Scientist: The target is a stress-response A/B barrel domain-containing protein from a Chloroflexia bacterium.

Target sequence: MFGTIAHATLKPGQEGKLEAQLQDWKRDIRPKIPGPVVNLVGHRAGKLDEVVFIALTQDEATYRKLAEMPEQHQFYLRFNEVFTGEPTWEDVELEWDIRD

Starting nanobody, numbered sequentially along the chain: QVQLQESGGGLVQAGGSLRLSCAASGNTSRIFSMGWYRQAPGKERELVASIIRGGGTKYADSVKGRFTISRDNAKNTVYLQMNSLKPEDTAVYYCAASNKVGYGGFLTPLDDGLYWGQGTQVTVSS

Backbone model:
Amino acid sequence: MFGTIAHATLKPGQEGKLEAQLQDWKRDIRPKIPGPVVNLVGHRAGKLDEVVFIALTQDEATYRKLAEMPEQHQFYLRFNEVFTGEPTWEDVELEWDIRD
Amino acid sequence: QVQLQESGGGLVQAGGSLRLSCAASGNTSRIFSMGWYRQAPGKERELVASIIRGGGTKYADSVKGRFTISRDNAKNTVYLQMNSLKPEDTAVYYCAASNKVGYGGFLTPLDDGLYWGQGTQVTVSS
């Protein structure tokens, strides 16, 4: 699987808006992505405003096509409004899946 | 490895226009985003405009409506059309490119993995 691990600082009081935007993404964008998707969102332990995202698709080609979609671009612009700055991210390629 | 070559800077009167170009060479097939930063003397480098491979754009508020970023993927070249130039637009303009895709694909200042051009001076006289 290929994707990103990203970090951002959430603006005060934006938790509900963040959750709503993630549900919109699942409704509107997820159906257009072929294959398995991981989209997990949380925060650094003990730091509730320091949000962490893990977003993966089946391979790099799928992930790059997702990032090019006009709908994904528009989602990112709205998504970024709840953070104090641009997210930082690290592109990752996962080799082993040892989950249950 | 990616090399970036800027061109099109110079001296122009306020209200005038310039068009900057930046050609990427080397291992360019994985470049996802390209853009322009600027740095005035005594100020931090700031994002001016960026564009992703799919055509999505972002602009600093100070240049919206005056500057237009565009991209020729076949030539691996990004352009910045600068209209209605003001003295406060005076700066060194740097081309940047990244292979990182991220969540949404936009360049960030200080992001690990940016390639930089050498910079081109833009001077706007009153």
């Amino acid at each position: 699987m290929f994707g990103t691990i990203a970090h951002a600082t959430l603006k005060p009081g934006q938790e509900g808006k963040l959750e709503a935007q993630l549900q919109d993404w699942k409704r509107d964008i997820r159906p257009k992505i072929p294959g398995p998707v991981v989209n997990l969102v949380g925060h650094r332990a003990g730091k509730l405003d320091e949000v962490v995202f893990i977003a993966l698709t089946q391979d790099e080609a799928t992930y790059r096509k997702l990032a090019e979609m006009p709908e994904q671009h528009q989602f990112y612009l709205r998504f970024n409004e709840v953070f104090t700055g641009e997210p930082t991210w690290e592109d990752v390629e996962l080799e082993w899946d040892i989950r249950d | 490895q990616v090399q970036l070559q800027e061109s099109g800077g110079g001296l122009v009167q306020a209200g005038g226009s310039l068009r900057l170009s930046c050609a990427a060479s080397g291992n360019t097939s994985r470049i996802f985003s390209m853009g322009w930063y600027r740095q005035a003397p005594g100020k931090e480098r700031e994002l001016v405009a960026s564009i992703i491979r799919g055509g999505g754009t972002k602009y600093a508020d100070s240049v919206k409506g005056r500057f237009t970023i565009s991209r020729d993927n076949a030539k691996n070249t990004v352009y910045l059309q600068m209209n209605s130039l003001k003295p406060e637009d005076t700066a060194v303009y740097y081309c940047a490119a990244s292979n990182k895709v991220g969540y949404g694909g936009f360049l960030t200042p200080l992001d690990d993995g940016l390639y930089w051009g050498q910079g081109t001076q833009v001077t706007v006289s009153s």

Structures and outcomes here are computed rather than measured, with each change judged by how a model scores the predicted interface.

What happens with Val101 to Lys and Gly105 to Ile, both in the binder's CDR3?

Colleague: The variant is inferior by the score, so the starting design remains our template, the one we build on. Val101 rests against the target's Tyr63 and Arg64, with a backbone hydrogen bond to Asp91, while Gly105 has no lasting contact. The variant cannot be placed reliably, so its contacts are unknown. Lysine near the positive Arg64 could be unfavorable, but either substitution may be responsible.

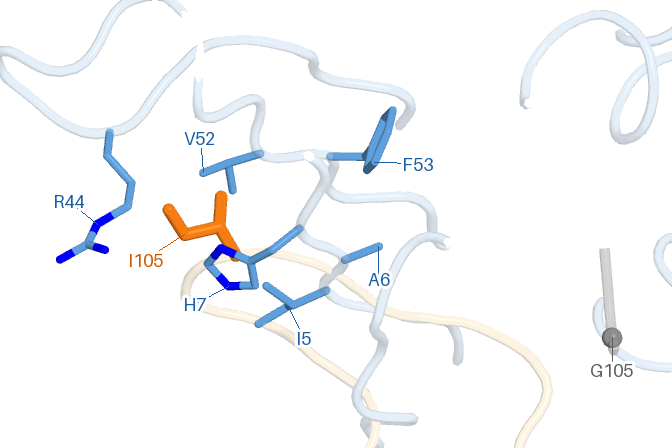
Gly105 to Ile laid onto the template's pose near the target's Ala6, His7 and Phe53, with old side chains gray, new ones orange and target residues blue. Here and below, any dashes link polar atoms that lie close in one sampled model; the text goes by what most predictions agree on, which may be fewer bonds.

Scientist: What about Arg53 to Gly in CDR2, with Thr108 to Gln in CDR3?

Colleague: Computed binding goes down. In the template, Arg53 lies against the target's Glu68, though also near the like-charged Arg64, and Thr108 touches the target's Trp89. Glycine removes the side chain that reaches Glu68, which may matter, but the model settles on no pose that would show it.

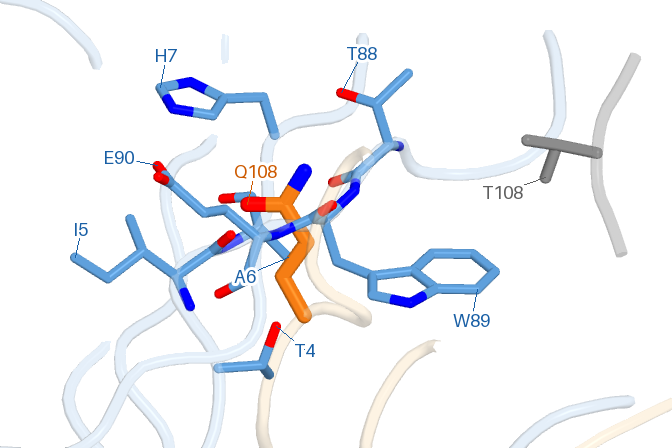
Thr108 to Gln laid onto the template's pose, near the target's Thr4, Thr88 and Trp89.

Scientist: And Thr57 to Ile in CDR2, with Phe106 to Leu?

Colleague: That pair is predicted to be harmful. Thr57 only grazes the target's His73, while Phe106 leans on His73 and Tyr76. One substitution removes a hydroxyl and the other an aromatic ring, but the variant's placement is too uncertain to tell which matters.

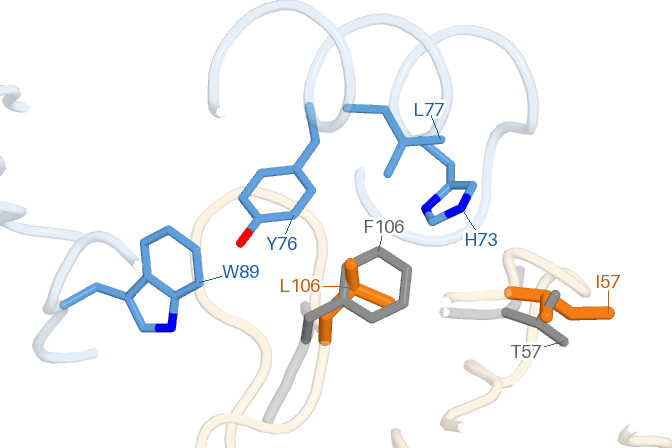
Phe106 to Leu and Thr57 to Ile, with the target's His73, Tyr76, Leu77 and Trp89.

Scientist: Suppose we make Val101 to Ile and Thr108 to Leu?

Colleague: Computed binding goes up, and this becomes the template. Ile101 keeps valine's contacts with the target's Tyr63, Arg64 and Asp91 and also reaches Phe2, as suits a slightly longer hydrophobic side chain. Leu108 gives up threonine's contact with Trp89, and the target's Tyr76 now meets the binder's Tyr103 instead of Phe106. The added packing at 101 is a plausible cause, though it isn't tested alone.

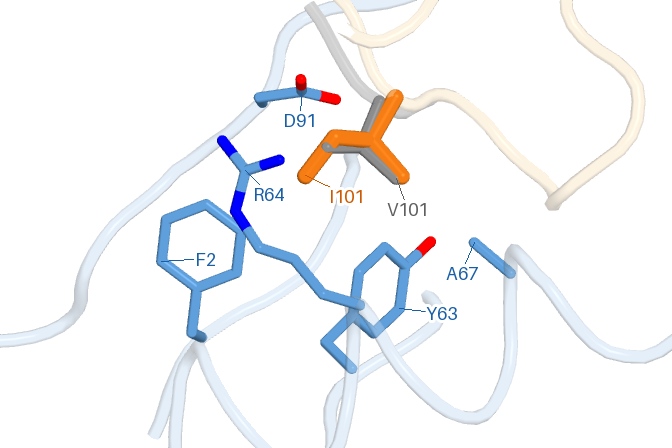
Val101 to Ile, with the target's Phe2, Tyr63, Arg64 and Asp91.

Scientist: How does Gly54 to Val in CDR2 fare alongside Gly105 to Thr?

Colleague: It is inferior by the score. Gly54 skims the target's Glu68, and Gly105 now skims His73 and Tyr76. Valine and threonine both branch close to the backbone and restrict its shape, so they may not fit these loops. With no dependable pose, that remains a guess.

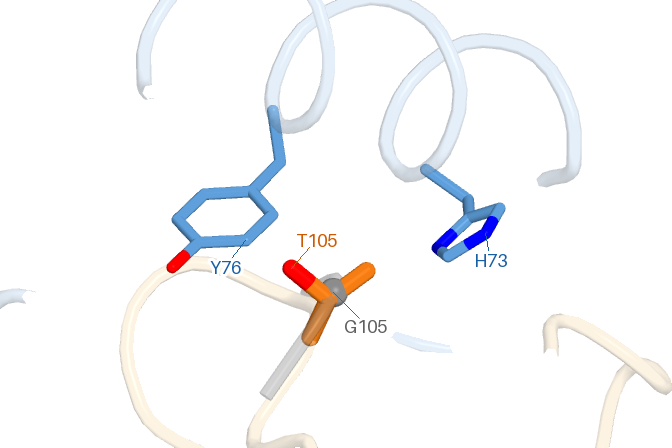
Gly105 to Thr, with the target's His73 and Tyr76.

Scientist: What of Gly56 to Asp in CDR2 and Gly104 to Asn in CDR3?

Colleague: Computed binding drops sharply. Both glycines lightly touch the target's His73, and Gly104 also brushes Ala67 and Gln72. Polar side chains might crowd this helical surface or strain the loops, but the model finds no convincing placement to confirm either idea.

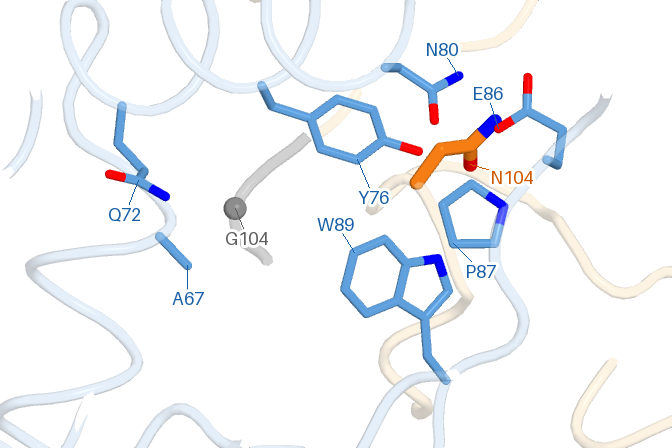
Gly104 to Asn laid onto the template's pose, near the target's Ala67, Gln72, Tyr76 and Trp89.

Scientist: Further along CDR3, what do Leu107 to Gly and Pro109 to Ser do?

Colleague: They are predicted to be helpful, and both are carried forward. Neither position holds a steady contact before or after. Elsewhere, the binder's Gly104 gains a backbone hydrogen bond to the target's His73 and Phe32 in CDR1 gains contact with Glu68, while Tyr103 leaves Tyr76. Glycine and serine allow more backbone freedom, so the loop may settle more comfortably.

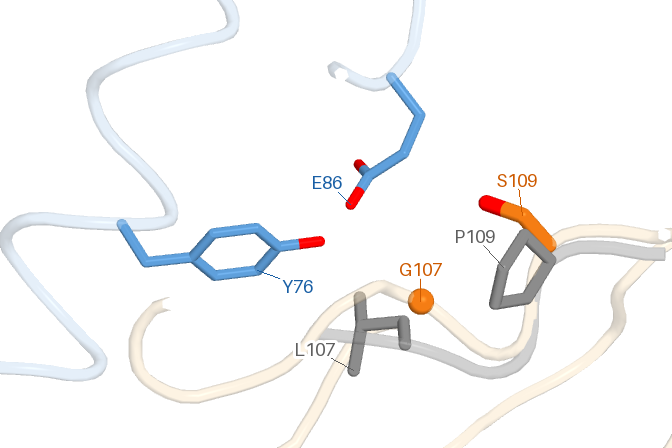
Leu107 to Gly and Pro109 to Ser, with the target's Tyr76 and Glu86.

Scientist: Then Thr57 to Pro with Gly102 to Ser?

Colleague: That variant is far inferior by the score and has no trustworthy pose. In the template both residues hydrogen-bond through their backbones, Thr57 to the target's His73 and Gly102 to Tyr63 and Asp91. Proline lacks an amide hydrogen and constrains the chain, and serine needs room that glycine doesn't, so either could disturb those bonds.

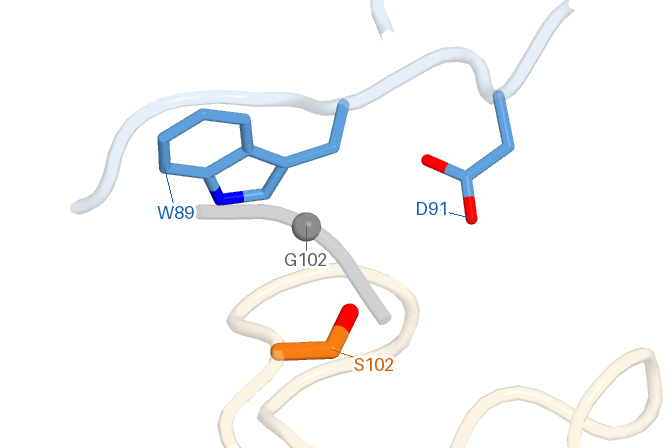
Gly102 to Ser, with the target's Trp89 and Asp91.

Scientist: What comes of Tyr103 to Gln and Phe106 to Trp?

Colleague: Computed binding falls. Tyr103 nestles among the target's Phe53, Ala55, Phe75, Phe79 and Trp89 and hydrogen-bonds to Asn39. Gln103 retains the backbone bond to Gln72 but otherwise rests only against Thr4 and Trp89. A flexible polar side chain probably fills this hydrophobic pocket poorly. Trp106, like the phenylalanine it replaces, makes only glancing contact.

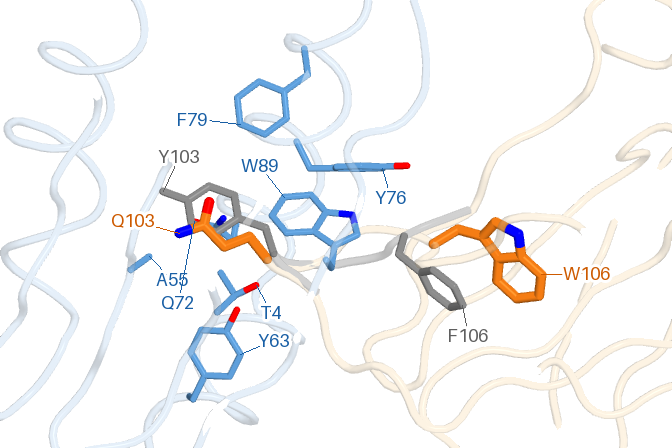
Tyr103 to Gln and Phe106 to Trp, with the target's Thr4, Ala55, Gln72, Phe79 and Trp89.

Scientist: And Tyr103 to Phe with Phe106 to Ala?

Colleague: This one is superior by the score and becomes the template. Phe103 loses tyrosine's bond to the target's Asn39 and its contact with Phe53, but keeps Ala55, Phe75, Phe79 and Trp89 and adds packing against Trp25 and Gln72. The ring seems to matter more than the hydroxyl. Ala106 brushes Tyr76, Glu86 and Trp89 just as phenylalanine does, suggesting that bulk there is dispensable. The binder's Phe32 loses Glu68, and the two substitutions' contributions can't be separated.

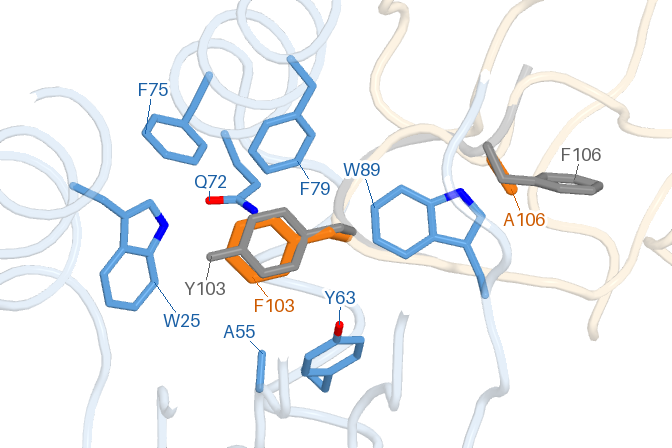
Tyr103 to Phe and Phe106 to Ala, with the target's Trp25, Ala55, Phe75, Phe79 and Trp89.

Scientist: What if we make Gly102 to Tyr and Phe103 to Pro?

Colleague: The prediction is that they are harmful. Tyr102 touches the target's Trp89 but loses glycine's backbone bonds to Tyr63 and Asp91. Pro103 keeps the Gln72 bond and meets Tyr63 and Trp89, yet no longer reaches the deeper pocket. The binder also loses contacts with His73 and Phe2, and new backbone bonds to Arg64 and Ala67 apparently don't compensate.

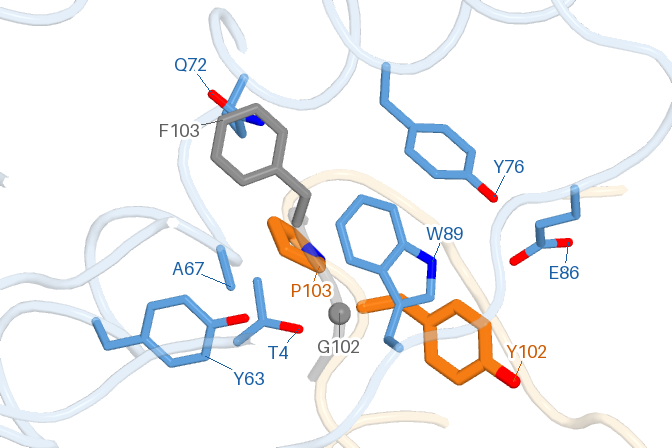
Phe103 to Pro and Gly102 to Tyr, with the target's Tyr63, Ala67, Gln72 and Trp89.

Scientist: How about Arg53 to Lys together with Phe103 to Pro?

Colleague: Computed binding goes down a long way. Arg53 forms a salt bridge with the target's Glu68 in this template, and lysine keeps the contact without the bridge, despite its charge. Pro103 sits against Tyr76 and Trp89, again vacating the deeper pocket. The binder's Lys100 also lets go of Trp89, and Ile52 of His73. These losses probably outweigh the new contacts from Gly105 and Ala106.

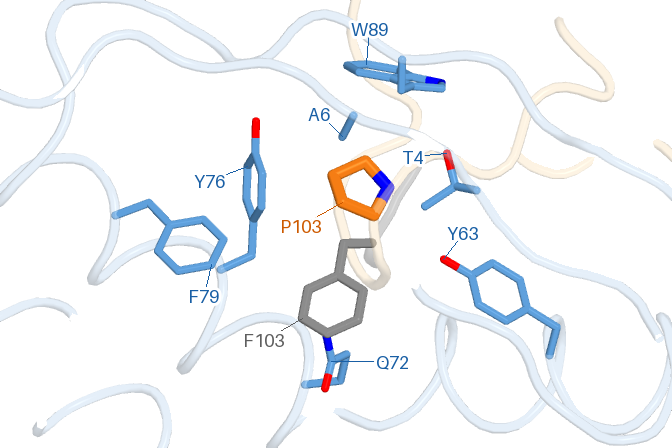
Phe103 to Pro, with the target's Tyr63, Gln72, Tyr76, Phe79 and Trp89.

Scientist: And Arg53 to Ser with Ile101 to Lys?

Colleague: They are predicted to be very harmful. Ser53 loses the target's Glu68 entirely. Lys101 gives up isoleucine's contacts with Phe2, Tyr63 and Arg64 and its backbone bond to Asp91, merely grazing Ala67 and Glu68 as the whole binder shifts. This fits the earlier result with lysine at 101, and suggests that the site prefers an uncharged, hydrophobic residue.

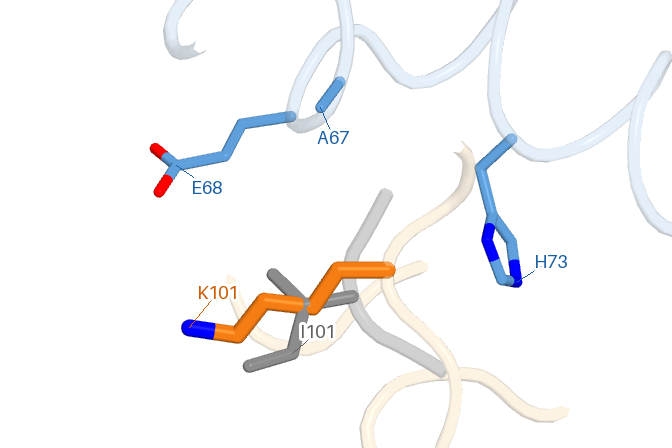
Ile101 to Lys, with the old binder laid onto the new pose near the target's Ala67, Glu68 and His73.

Scientist: What do Lys58 to Arg in CDR2 and Gly104 to Ser give?

Colleague: The result is inferior by the score. Arg58 preserves the salt bridge with the target's Glu86 and adds a hydrogen bond to Tyr76. Ser104 keeps the backbone bond to His73, bonds to the backbones of Ala67 and His73, and nestles against both and Gln72. These contacts don't explain the decline, a reminder that more contacts need not mean a better design.

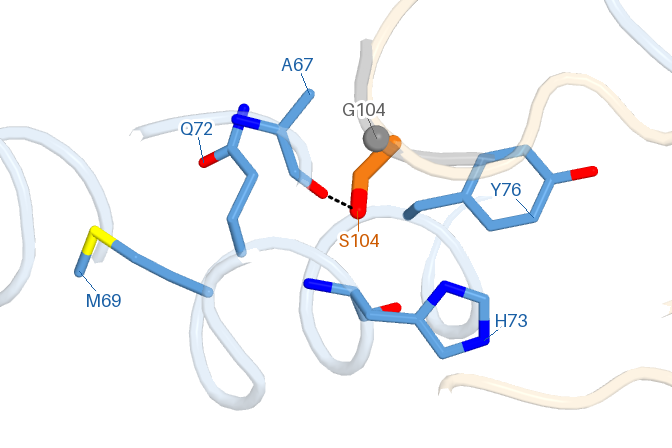
Gly104 to Ser, with the target's Ala67, Gln72 and His73.

Scientist: What about Ile52 to Gln in CDR2, with Gly105 to Phe?

Colleague: Computed binding declines. Gln52 trades isoleucine's packing against the target's His73 for a hydrogen bond to the backbone of Ala67. Phe105 presses against His73 and Tyr76, which glycine only skims. Meanwhile the binder's Thr57 and Gly104 both lose their backbone bonds to His73, so the new side chains may be disturbing a close fit.

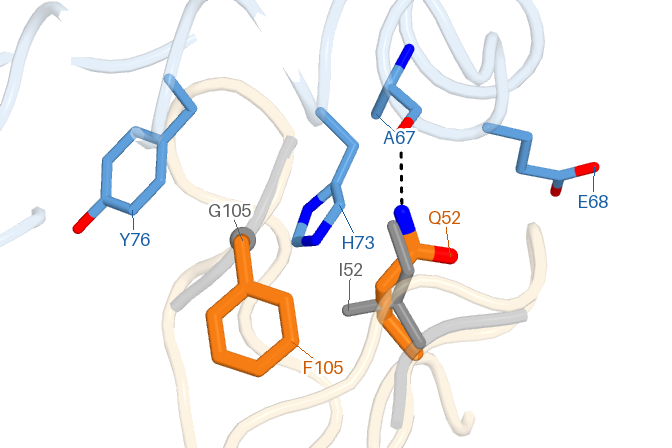
Gly105 to Phe and Ile52 to Gln, with the target's Ala67, His73 and Tyr76.

Scientist: And Gly105 to Asn with Ala106 to Met?

Colleague: That is much inferior by the score. Asn105 lies against the target's Tyr76 and Met106 against Trp89, where the smaller residues touch only lightly. The contacts offer no clear cause, though this part of the loop may need to stay compact.

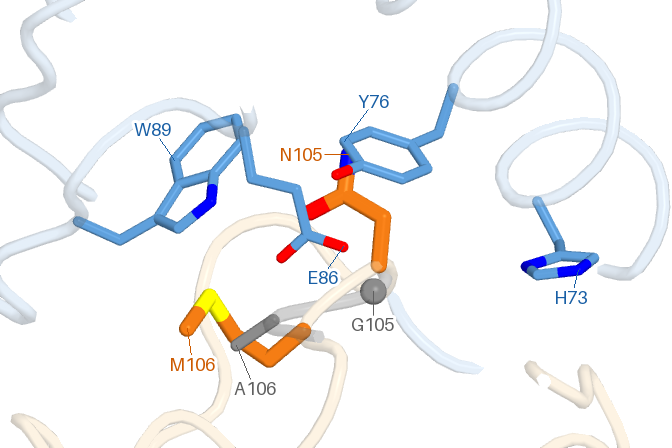
Gly105 to Asn and Ala106 to Met, with the target's His73, Tyr76, Glu86 and Trp89.

Scientist: How do Ile52 to Leu and Gly105 to Tyr compare with the template?

Colleague: Computed binding falls steeply. Leu52 still touches the target's His73, and Tyr105 spreads across His73, Tyr76 and Glu86. However, the binder's Thr57 loses its bond to His73 and Phe103 loses contact with Phe79. Bulk at 105 may pull its neighbors out of place, although leucine could contribute too.

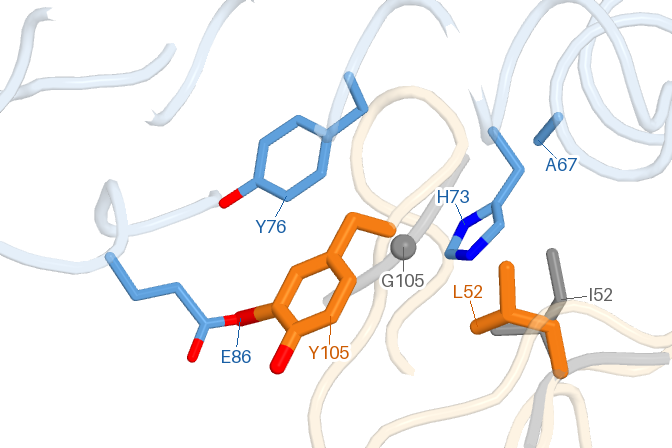
Gly105 to Tyr and Ile52 to Leu, with the target's His73, Tyr76 and Glu86.

Scientist: And Lys58 to Met with Phe103 to Asn?

Colleague: The pair is predicted to be harmful. Uncharged Met58 exchanges the salt bridge with the target's Glu86 for contact with Tyr76 and Leu77. Asn103 keeps the backbone bond to Gln72 and touches Tyr76 and Trp89, but loses Trp25, Ala55, Phe75 and Phe79. Like glutamine and proline, it seems a poor replacement for an aromatic ring.

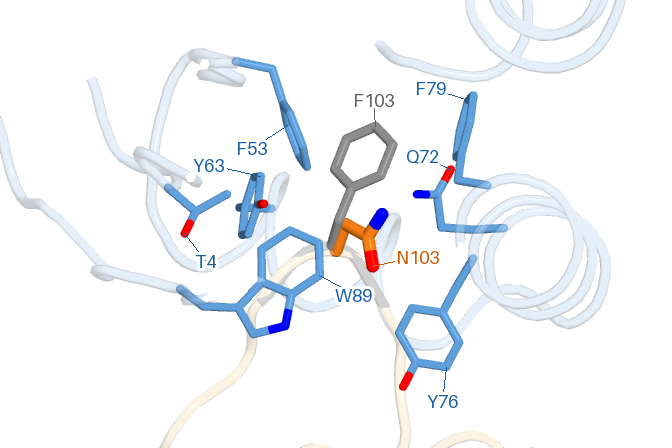
Phe103 to Asn, with the target's Phe53, Gln72, Tyr76, Phe79 and Trp89.

Scientist: Which design is best overall?

Colleague: The one carrying Val101 to Ile, Tyr103 to Phe, Phe106 to Ala, Leu107 to Gly, Thr108 to Leu and Pro109 to Ser, all in CDR3. It is far superior to the start by the score, though its predicted interface is only moderately confident.

Its sequence is: QVQLQESGGGLVQAGGSLRLSCAASGNTSRIFSMGWYRQAPGKERELVASIIRGGGTKYADSVKGRFTISRDNAKNTVYLQMNSLKPEDTAVYYCAASNKIGFGGAGLSLDDGLYWGQGTQVTVSS

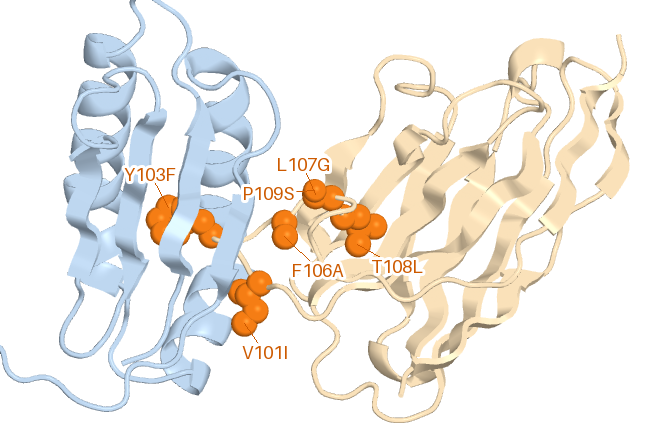
The whole final complex, with the target pale blue, the binder pale orange and side chains that differ from the start as orange spheres.

Scientist: So what does this target want from a binder?

Colleague: The predictions favor an aromatic ring at binder position 103, filling the pocket lined by the target's Trp25, Ala55, Phe75, Phe79 and Trp89, and a hydrophobic residue at 101 against Phe2, Tyr63 and Arg64. Around these they favor small residues, often bonding through the backbone: Gly102 to the target's Tyr63 and Asp91, Gly104 to His73 and, in the final design, Gly107 to Tyr76 and Glu86.

Further out, the binder's Arg30, Arg53 and Lys58 pair with the target's Glu60, Glu68 and Glu86 respectively. The binder's Lys100 holds Trp89, its Phe32 meets Ala67, and its Ile52 and Thr57 flank His73.

Since every substitution comes in a pair, single-position preferences are inferences. With that limit, the predictions argue against lysine at 101, a nonaromatic residue at 103, replacing Arg53 or Lys58, enlarging Ala106, and adding side chains to the glycines at 102, 104 and 105.